# Study Guide: Antibody Mutations Against a TIGR02444 Family Protein

Target, a TIGR02444 family protein from Alphaproteobacteria: MSDPSNASDQGSLWDFACRFYQVLGVEDDCLTVQDKHGLDVVLLIFALYRARLGHGFDAVEAYGLARSLMAQLVDPLRRHRRALKQDPGPYALPMVKALRAQLLAAELAGEQTILQRLHSIRIKGSALNSEEALTACVRAADVHLDAALDAVLKRLADAAHRV

Starting antibody, heavy and light variable chains, each numbered sequentially from its first residue: VH: EVQLVESGGGVVQPGGSLRLSCAASGFTVSDYAMHWVRQAPGKGLEWVSVIRYDGINIYYADSVKGRFSISRDDSKNSLYLQMNSLRTEDTALYYCAKDRDYDSNSPLYMKFDMDVWGQGTTVTVSS VL: QSVLTQPPSASGTPGQRVTISCSGSSSDSGAYYVNWYQQLPGTAPKLLIYSNNNRASGVPDRFSGSKSGTSASLAISGLQSEDEADYYCAAFDNSSWFVFGGGTKLTVL

Structure prediction before any mutation:
Amino acid sequence: MSDPSNASDQGSLWDFACRFYQVLGVEDDCLTVQDKHGLDVVLLIFALYRARLGHGFDAVEAYGLARSLMAQLVDPLRRHRRALKQDPGPYALPMVKALRAQLLAAELAGEQTILQRLHSIRIKGSALNSEEALTACVRAADVHLDAALDAVLKRLADAAHRV
Amino acid sequence: EVQLVESGGGVVQPGGSLRLSCAASGFTVSDYAMHWVRQAPGKGLEWVSVIRYDGINIYYADSVKGRFSISRDDSKNSLYLQMNSLRTEDTALYYCAKDRDYDSNSPLYMKFDMDVWGQGTTVTVSS
Amino acid sequence: QSVLTQPPSASGTPGQRVTISCSGSSSDSGAYYVNWYQQLPGTAPKLLIYSNNNRASGVPDRFSGSKSGTSASLAISGLQSEDEADYYCAAFDNSSWFVFGGGTKLTVL
């Protein structure tokens, strides 16, 4: 009787994502890659997870899918949530807080959906280690890989190994 | 004023079930992650479970997984803990706790910073 | 699995500085933020320190937290009689999501 592949049972992509964010410095590094370098964190988490499984992927396909789904499902909600923090307008602060919490919950659902969609990308090519997988995503996004970004990616790869 | 009040504790036999309630006032439970933490008599604190602000992402300590179920009712601003297949080692004072208000720029991040606690409700599992 | 080890007791006299240690049992425990909670006799726990070294609202500045590698420390300067309590460190855990240390009973002599 053949043993089915259960690569996702204990270390499902969503479970990995949630645990990864608990590592000291990861939230700040993810904000840096997102806000200073224009990289989608869901893409990087997906890449790290594939490296963990020894599964290759087409980084250009993954980038395109992540970017398209982020633009449709998450970016407008995040923009509104952040704008309400900067300027709550004439509204009562408890009402603004409640609305911002609902937007945050919708962004979480969006990111979870996007990670599920990325997980379905065909296994393709040679397995990459964590740093190689991140670098492949940076190149697919046509982002300049300078020394500062390289240091952030190395910290994120190291953090993924501690999960 | 922000307040949490637990209820539903009692004495049950091993293998029994009990449902704890936590009524929140002064804040909306769906705005925060909410926790259950327990403390056996004369012992330390043990984290039991969390429900995230989306009401969907739920996590349990290994000691209770498969036996306990956390839930909330947003219309009643309340948190619940359904406890099944109770054991003598589940005897404890059960607290509910609110996670800290934090302005996360990432929905994935959980802080586990329990800043408001109730006074607890006692569960005794004995034959 | 990570275990957070605290001394079971600590003591000091009023005005002294006391530290309470919290050590992880594995290299993984160094990867996570540490919180500190105070539990006065017969009361619910109170958050003192979050994210290693940030004081919670209303906590006096004589309480401070620090972390180095797998070891964290709560320091109480200017010790007062009302500081007599149990103190717990807590952190994320890969297997159990969140764990508390065993607790330290602080006696003010």
């Amino acid at each position: 009787m053949s043993d089915p592949s259960n690569a996702s049972d204990q270390g499902s992509l969503w479970d990995f994502a949630c645990r990864f964010y608990q590592v000291l410095g990861v939230e700040d590094d993810c904000l840096t890659v997102q806000d200073k370098h224009g990289l989608d964190v869901v893409l990087l988490i997906f890449a790290l997870y594939r490296a963990r499984l020894g599964h290759g992927f087409d980084a250009v396909e993954a980038y395109g899918l992540a970017r398209s789904l982020m633009a449709q499902l998450v970016d407008p909600l995040r923009r509104h949530r952040r704008a309400l923090k900067q300027d709550p307008g004439p509204y009562a602060l408890p009402m603004v807080k409640a609305l911002r919490a609902q937007l945050l919950a919708a962004e979480l659902a969006g990111e979870q959906t996007i990670l599920q969609r990325l997980h379905s990308i065909r296994i393709k090519g040679s397995a990459l280690n964590s740093e190689e997988a991140l670098t492949a995503c940076v190149r697919a996004a046509d982002v300049h890989l300078d020394a500062a970004l390289d240091a952030v990616l190395k910290r994120l790869a190291d953090a993924a190994h501690r999960v | 004023e922000v307040q949490l009040v637990e209820s539903g504790g009692g004495v049950v036999q091993p293998g029994g079930s009990l449902r704890l309630s936590c009524a929140a006032s002064g804040f909306t439970v769906s705005d925060y992650a909410m926790h259950w933490v327990r403390q056996a008599p004369g012992k330390g604190l043990e984290w039991v479970s969390v429900i995230r602000y989306d009401g969907i992402n739920i996590y349990y300590a290994d000691s209770v997984k498969g036996r306990f179920s956390i839930s909330r009712d947003d219309s009643k601003n309340s948190l619940y803990l359904q406890m099944n297949s109770l054991r003598t080692e589940d005897t404890a004072l059960y607290y509910c706790a609110k996670d800290r208000d934090y302005d996360s720029n990432s929905p994935l991040y959980m802080k586990f910073d329990m800043d408001v606690w109730g006074q607890g409700t006692t569960v005794t599992v004995s034959s | 699995q990570s275990v957070l080890t605290q001394p079971p007791s600590a003591s000091g006299t009023p005005g002294q500085r006391v530290t309470i240690s919290c050590s992880g049992s594995s290299s993984d425990s160094g990867a996570y933020y540490v919180n500190w909670y105070q539990q006065l006799p017969g009361t619910a726990p109170k958050l003192l320190i979050y994210s290693n070294n940030n004081r919670a609202s209303g906590v006096p500045d004589r309480f401070s937290g620090s972390k180095s590698g797998t070891s964290a420390s709560l320091a109480i300067s200017g010790l007062q009689s009302e500081d007599e309590a149990d103190y717990y460190c807590a952190a994320f855990d890969n297997s159990s999501w969140f764990v508390f240390g065993g607790g330290t009973k602080l006696t003010v002599l």

No laboratory binding measurements appear here; every structure and every effect described is a computed prediction.

## 1. Light-chain Y32M/W97Y

Problem: The reference is the starting antibody. Its light-chain Tyr32, in CDR-L1, lies against target Gln22 and Val23, and its light-chain Trp97, in CDR-L3, covers target Cys18 and Arg19. Is binding predicted to be gained or reduced with light-chain Y32M/W97Y?

Solution: Reduced, and by a large margin in the prediction. The reference is unchanged. The model does not settle on a trustworthy placement for this mutant, so no new contacts can be read. Both mutations give up aromatic surface, which may contribute, but the pair cannot be separated.

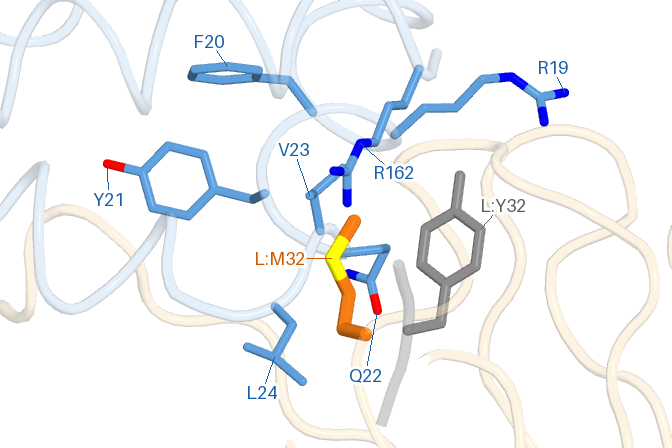
Close-up of light-chain Y32M, laid onto the earlier design's pose, with the old side chain in gray, the new one in orange and target residues, including Gln22, Val23 and Leu24, in blue. Each close-up shows one of several predicted models, with close polar atoms joined by dashes; the description keeps to bonds found in a majority of the models.

## 2. Heavy-chain Y32F/M110I

Problem: Heavy-chain Tyr32, in CDR-H1, hydrogen-bonds to target Lys97 and rests on it. Heavy-chain Met110, in CDR-H3, uses its backbone to hydrogen-bond to target Gln22. Is binding to the target predicted to be preserved, improved, or reduced following Y32F/M110I?

Solution: Reduced, according to the prediction, so the reference stays the same. Phe32 has no steady target contact, and Ile110 loses the link to Gln22 while touching Cys18 instead. Ile is branched close to the backbone, unlike Met, and may suit this loop less well; the share of each mutation is unknown.

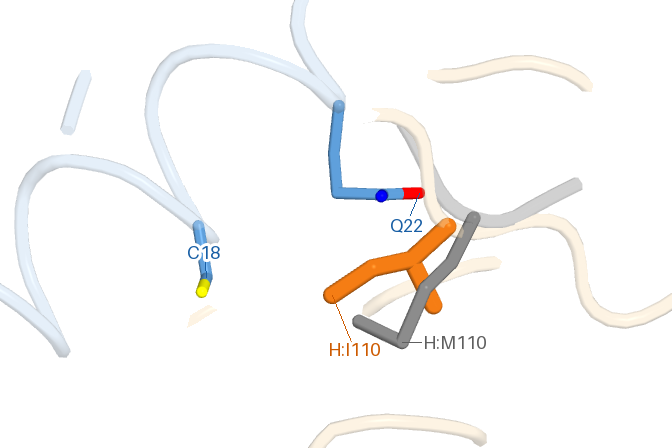
Close-up of heavy-chain M110I, with target Cys18 and Gln22 drawn.

## 3. Light-chain Y33F

Problem: Light-chain Tyr33, in CDR-L1, rests on target Leu24, and its side chain hydrogen-bonds to the backbone of target Gly25. Might the Y33F mutant be expected to bind the target more poorly?

Solution: Yes, poorer binding is expected, and the reference holds. Phe33 still rests on Leu24, but the hydrogen bond to Gly25 is gone. The likely cost is that Phe keeps the bulk of the ring without the hydroxyl that gave it a polar partner.

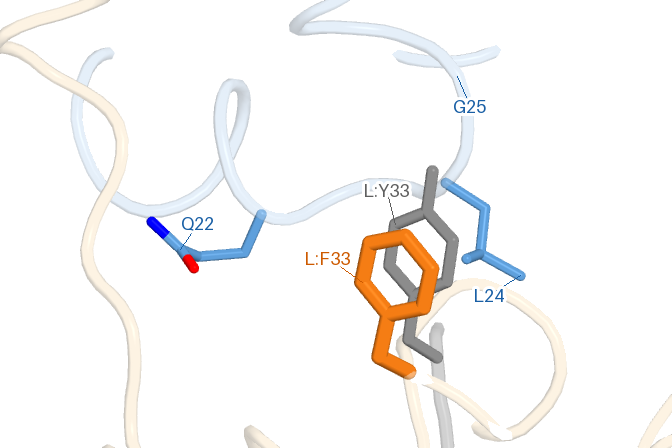
Close-up of light-chain Y33F, with target Gln22, Leu24 and Gly25 drawn.

## 4. Heavy-chain N57L/D103E and light-chain D93Y

Problem: Heavy-chain Asn57, in CDR-H2, hydrogen-bonds to target Trp14 and Gln112 and also rests on Trp14. Heavy-chain Asp103, in CDR-H3, forms salt bridges with target Lys85 and Arg100. Light-chain Asp93, in CDR-L3, only grazes target Arg19. Is binding predicted to be gained or reduced with the N57L/D103E/D93Y mutant?

Solution: Reduced, in the prediction; the reference does not move. Leu57 lies against Trp14 and Leu108 but makes no hydrogen bonds, Glu103 keeps Arg100 and loses Lys85, and Tyr93 still only grazes Arg19. Lost polar and charged contacts may explain the drop, though no single mutation can be blamed.

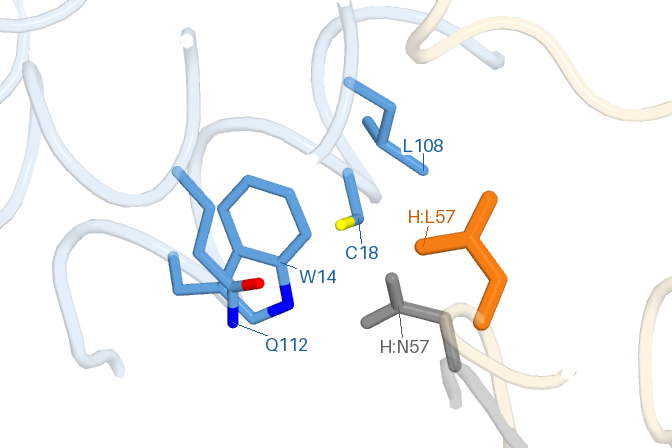
Close-up of heavy-chain N57L, with target Trp14, Cys18, Leu108 and Gln112 drawn.

## 5. Heavy-chain Y53N/Y109P and light-chain Y33N

Problem: Heavy-chain Tyr53, in CDR-H2, lies across target Leu104, Ala105 and Leu108. Heavy-chain Tyr109, in CDR-H3, touches target Tyr21, Gln22 and Glu27. Light-chain Tyr33 has the Leu24 and Gly25 contacts described above. Is binding to the target predicted to be preserved, improved, or reduced following Y53N/Y109P/Y33N?

Solution: Reduced, the prediction says, and the reference remains in place. All three new residues make only marginal contact: Asn53 near Ala101, Ala105 and Leu108, Pro109 near Tyr21, and Asn33 near Leu24. Losing three aromatic rings at once probably strips away nonpolar contact, but the individual effects stay hidden.

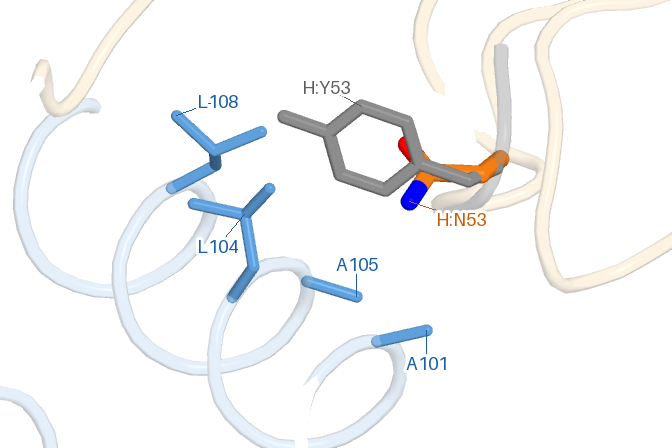
Close-up of heavy-chain Y53N, with target Ala101, Leu104, Ala105 and Leu108 drawn.

## 6. Heavy-chain N57Y

Problem: In the reference, heavy-chain Asn57 hydrogen-bonds to target Trp14 and Gln112 and rests on Trp14. Might the N57Y mutant be expected to bind the target more poorly?

Solution: Yes, much poorer binding is expected, and the reference is kept. Tyr57 still lies against Trp14, but both hydrogen bonds disappear. Tyr is also far larger than Asn, so crowding may add to the loss.

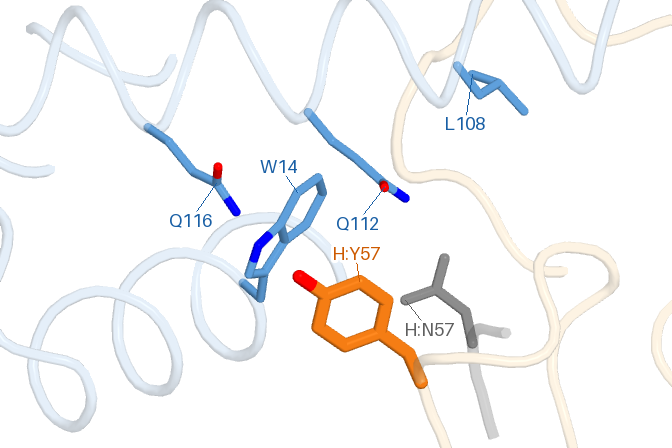
Close-up of heavy-chain N57Y, with target Trp14, Leu108, Gln112 and Gln116 drawn.

## 7. Heavy-chain N57G

Problem: The same heavy-chain Asn57, with its contacts to target Trp14 and Gln112, is now replaced by the smallest residue. Is binding predicted to be gained or reduced with N57G?

Solution: Reduced, by prediction, with no change of reference. Gly57 has no steady contact with the target. With no side chain, it cannot replace the amide of Asn, which probably accounts for much of the loss.

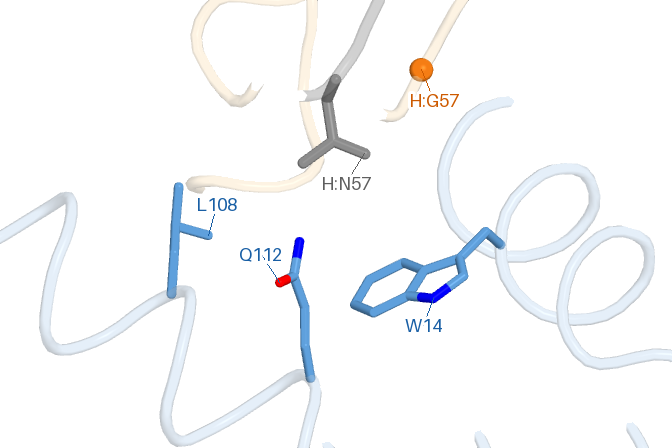
Close-up of heavy-chain N57G, with target Trp14, Leu108 and Gln112 drawn.

## 8. Light-chain S95A

Problem: Light-chain Ser95, in CDR-L3, comes only marginally near target Arg19. Is binding to the target predicted to be preserved, improved, or reduced following S95A?

Solution: Preserved; predicted binding is about the same, and the reference is not replaced. Ala95 sits just as marginally near Arg19. The Ser hydroxyl seems to do little here, so removing it costs little.

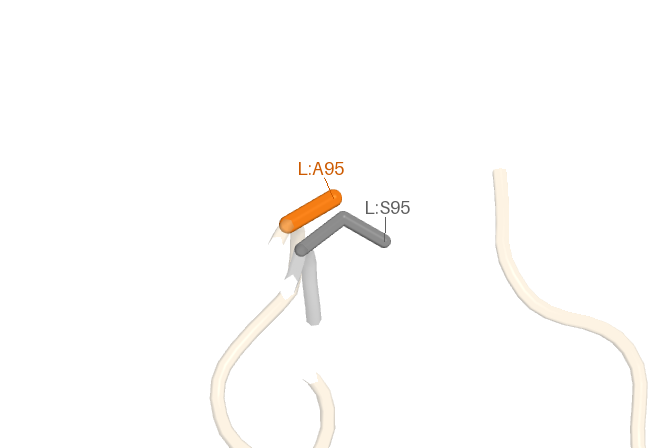
Close-up of light-chain S95A, where no target residue is close enough to be drawn.

## 9. Heavy-chain Y32G/I58K and light-chain D28W

Problem: Heavy-chain Tyr32 hydrogen-bonds to target Lys97 and rests on it. Heavy-chain Ile58, in CDR-H2, has no steady target contact, and light-chain Asp28, in CDR-L1, only skims target Arg162. Might the Y32G/I58K/D28W mutant be expected to bind the target more poorly?

Solution: No; it should bind better, and this mutant becomes the reference, carrying all three mutations forward. Gly32 and Trp28 have no steady target contact, and Lys58 comes only loosely near Asn6. Asn57 also loses its hydrogen bond to Gln112. The contacts do not explain the predicted gain, nor show which mutation brings it.

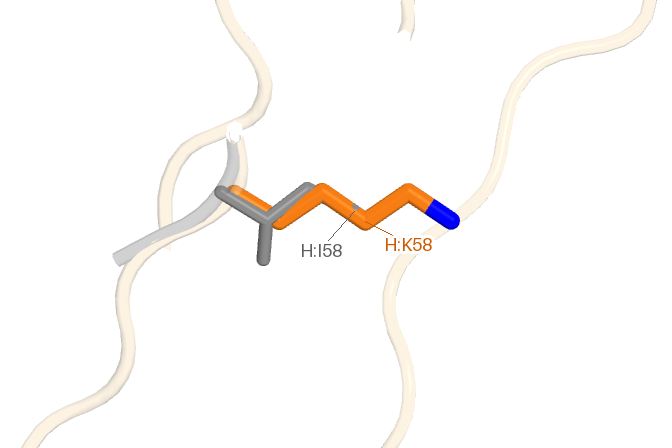
Close-up of heavy-chain I58K, where no target residue is close enough to be drawn.

## 10. Light-chain N94F

Problem: Light-chain Asn94, in CDR-L3, hydrogen-bonds through its backbone to target Arg19 and through its side chain to the backbone of target Arg162. It also touches Val163. Is binding predicted to be gained or reduced with N94F?

Solution: Reduced, as predicted, so the reference stands. Phe94 keeps the backbone link to Arg19 and lies against Arg19 and Val163, but the bond to Arg162 is lost. Phe has no polar group to replace it, a likely reason for the drop.

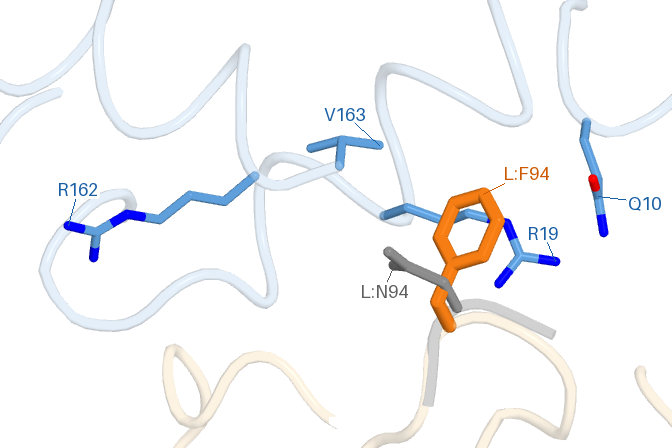
Close-up of light-chain N94F, with target Gln10, Arg19, Arg162 and Val163 drawn.

## 11. Heavy-chain Y53W/D101E

Problem: Heavy-chain Tyr53 covers target Leu104, Ala105 and Leu108, while heavy-chain Asp101, in CDR-H3, forms a salt bridge with target Lys97. Is binding to the target predicted to be preserved, improved, or reduced following Y53W/D101E?

Solution: Reduced, on the prediction, and the reference is retained. Trp53 touches Leu104 and Ala105 but no longer Leu108. Glu101 keeps its salt bridge and also rests on Lys97. The larger Trp may fit less well, though the two mutations are not tested apart.

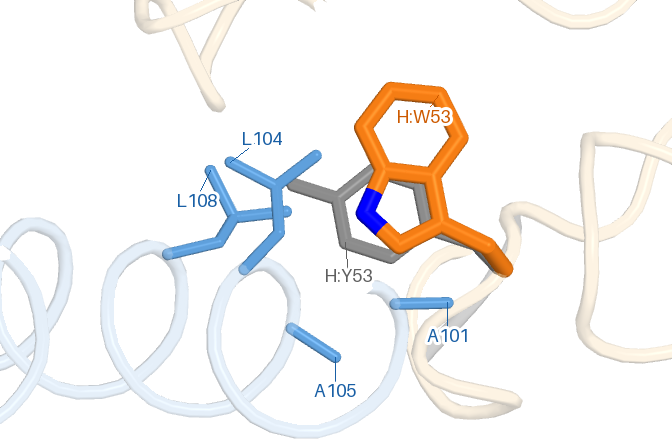
Close-up of heavy-chain Y53W, with target Ala101, Leu104, Ala105 and Leu108 drawn.

## 12. Heavy-chain S104G

Problem: Heavy-chain Ser104, in CDR-H3, hydrogen-bonds to target Glu27. Might the S104G mutant be expected to bind the target more poorly?

Solution: No; binding should be similar, and the reference carries on unaltered. Gly104 makes a backbone hydrogen bond to Arg81, while neighboring heavy-chain Tyr102 now hydrogen-bonds to Glu27. That substitute contact may offset the missing hydroxyl.

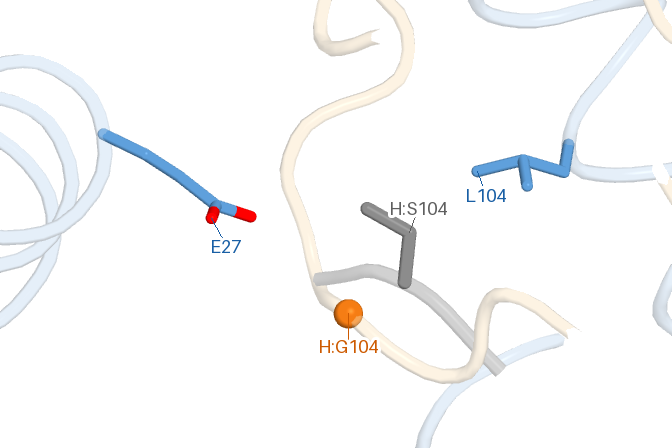
Close-up of heavy-chain S104G, with target Glu27 and Leu104 drawn.

## 13. Heavy-chain L108I and light-chain W97E

Problem: Heavy-chain Leu108, in CDR-H3, fits against target Trp14, Tyr21 and Leu108. Light-chain Trp97 covers target Cys18 and Arg19. Is binding predicted to be gained or reduced with L108I/W97E?

Solution: Reduced, with a large predicted loss; the reference survives. The modelled placement is too uncertain to give new contacts. Glu lacks the broad aromatic surface of Trp, which may matter, but the effect of L108I cannot be separated from it.

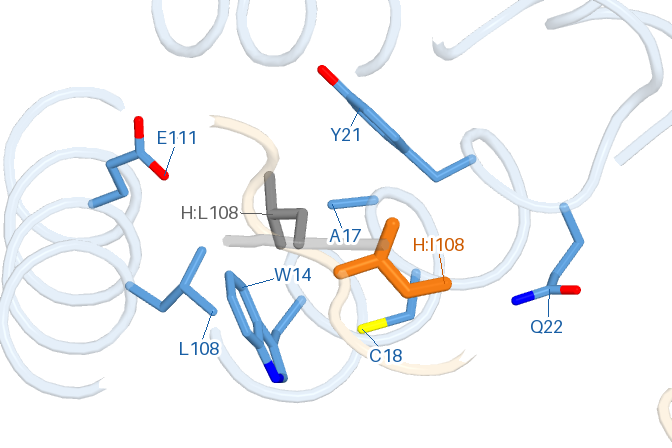
Close-up of heavy-chain L108I, with target residues including Trp14, Tyr21, Gln22 and Leu108 drawn.

## 14. Heavy-chain N105E and light-chain Y32F

Problem: Heavy-chain Asn105, in CDR-H3, rests on target Leu31. Light-chain Tyr32 lies against target Gln22 and Val23. Is binding to the target predicted to be preserved, improved, or reduced following N105E/Y32F?

Solution: Improved, in the prediction; both mutations join the reference. Glu105 keeps Leu31, adds a backbone hydrogen bond to Arg81, and forms salt bridges with Arg81, Arg82, Lys85 and Arg100. Phe32 keeps its contacts and adds Val163. A negative charge among four basic residues is a plausible source of the gain, though Y32F may contribute.

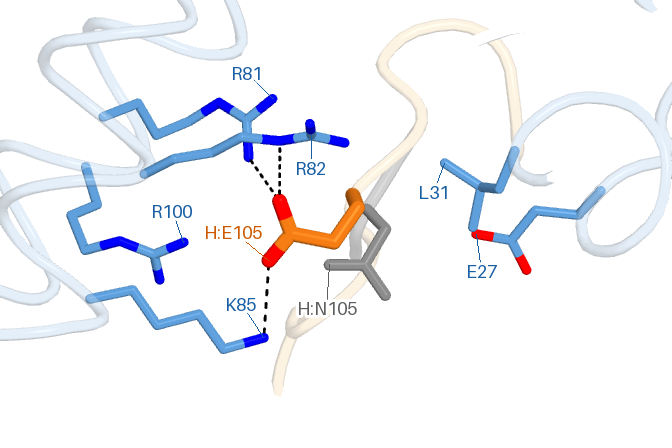
Close-up of heavy-chain N105E, with target Glu27, Leu31, Arg81, Arg82, Lys85 and Arg100 drawn.

## 15. Light-chain Y33G

Problem: Light-chain Tyr33 still rests on target Leu24 and hydrogen-bonds to the backbone of target Gly25. Might the Y33G mutant be expected to bind the target more poorly?

Solution: No; it should bind better, and Y33G enters the reference. Gly33 hardly reaches Leu24, and the bond to Gly25 is lost. Elsewhere, heavy-chain Tyr102 gains a hydrogen bond and side-chain contact with Glu27. Removing the whole ring may relieve crowding, but the contacts do not prove it.

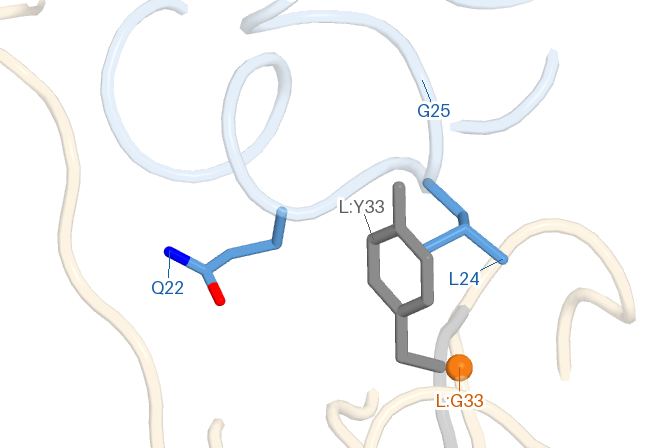
Close-up of light-chain Y33G, with target Gln22, Leu24 and Gly25 drawn.

## 16. Heavy-chain M110I

Problem: Heavy-chain Met110 makes a backbone hydrogen bond to target Gln22, and M110I is now tested alone on the current reference. Is binding predicted to be gained or reduced?

Solution: Reduced, the prediction indicates, leaving the reference as it was. Ile110 keeps the bond to Gln22, but heavy-chain Tyr102 loses Glu27 and touches Leu104 instead. The branched Ile may disturb the loop's shape.

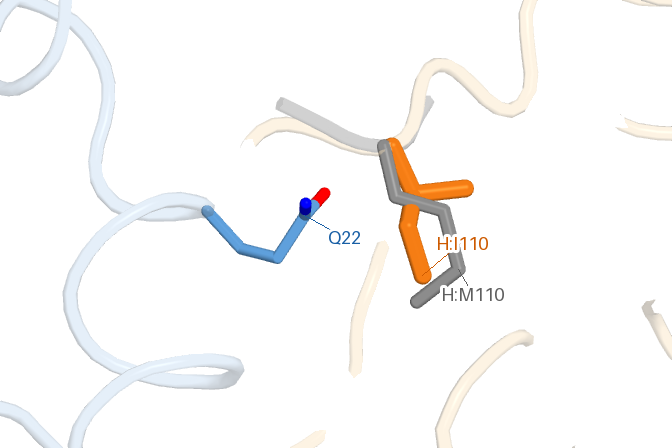
Close-up of heavy-chain M110I, with target Gln22 drawn.

## The overall best design

The best design is the mutant from trial 15. It carries heavy-chain Y32G/I58K/N105E and light-chain D28W/Y32F/Y33G, and its predicted binding is far better than that of the starting antibody.

Final antibody, heavy and light variable chains: VH: EVQLVESGGGVVQPGGSLRLSCAASGFTVSDGAMHWVRQAPGKGLEWVSVIRYDGINKYYADSVKGRFSISRDDSKNSLYLQMNSLRTEDTALYYCAKDRDYDSESPLYMKFDMDVWGQGTTVTVSS VL: QSVLTQPPSASGTPGQRVTISCSGSSSWSGAFGVNWYQQLPGTAPKLLIYSNNNRASGVPDRFSGSKSGTSASLAISGLQSEDEADYYCAAFDNSSWFVFGGGTKLTVL

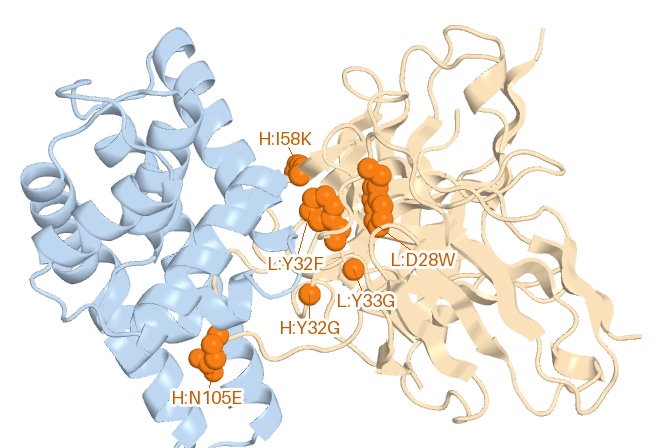
The whole final complex, with the target in pale blue, the binder in pale orange and the side chains that differ from the start as orange spheres.

## What this target wants from a binder

The predictions favor acidic side chains facing the target's basic patch of Arg81, Arg82, Lys85 and Arg100. Heavy-chain Glu105 and Asp103 fill that role, though Glu105 arrived together with light-chain Y32F.

Heavy-chain position 57 favors Asn, which hydrogen-bonds to Trp14; Leu, Tyr and Gly all fare worse, with Leu tested only in company. Light-chain position 94 also favors Asn over Phe, consistent with a polar link to the backbone of Arg162. Heavy-chain Met110 is best left alone, since Ile does worse both in company and by itself.

Nonpolar and aromatic contact appears useful at heavy-chain Tyr53 and Leu108 and at light-chain Trp97, but those positions are changed only in combinations, so the evidence is weaker. At light-chain position 33, Gly is favored and Phe is not. Light-chain Ser95 and heavy-chain Ser104 tolerate a smaller residue.

What to avoid, on these predictions, is trading a polar partner for bulk at heavy-chain 57 or light-chain 94, or assuming that more contacts always mean better binding: two of the predicted gains come with contacts lost.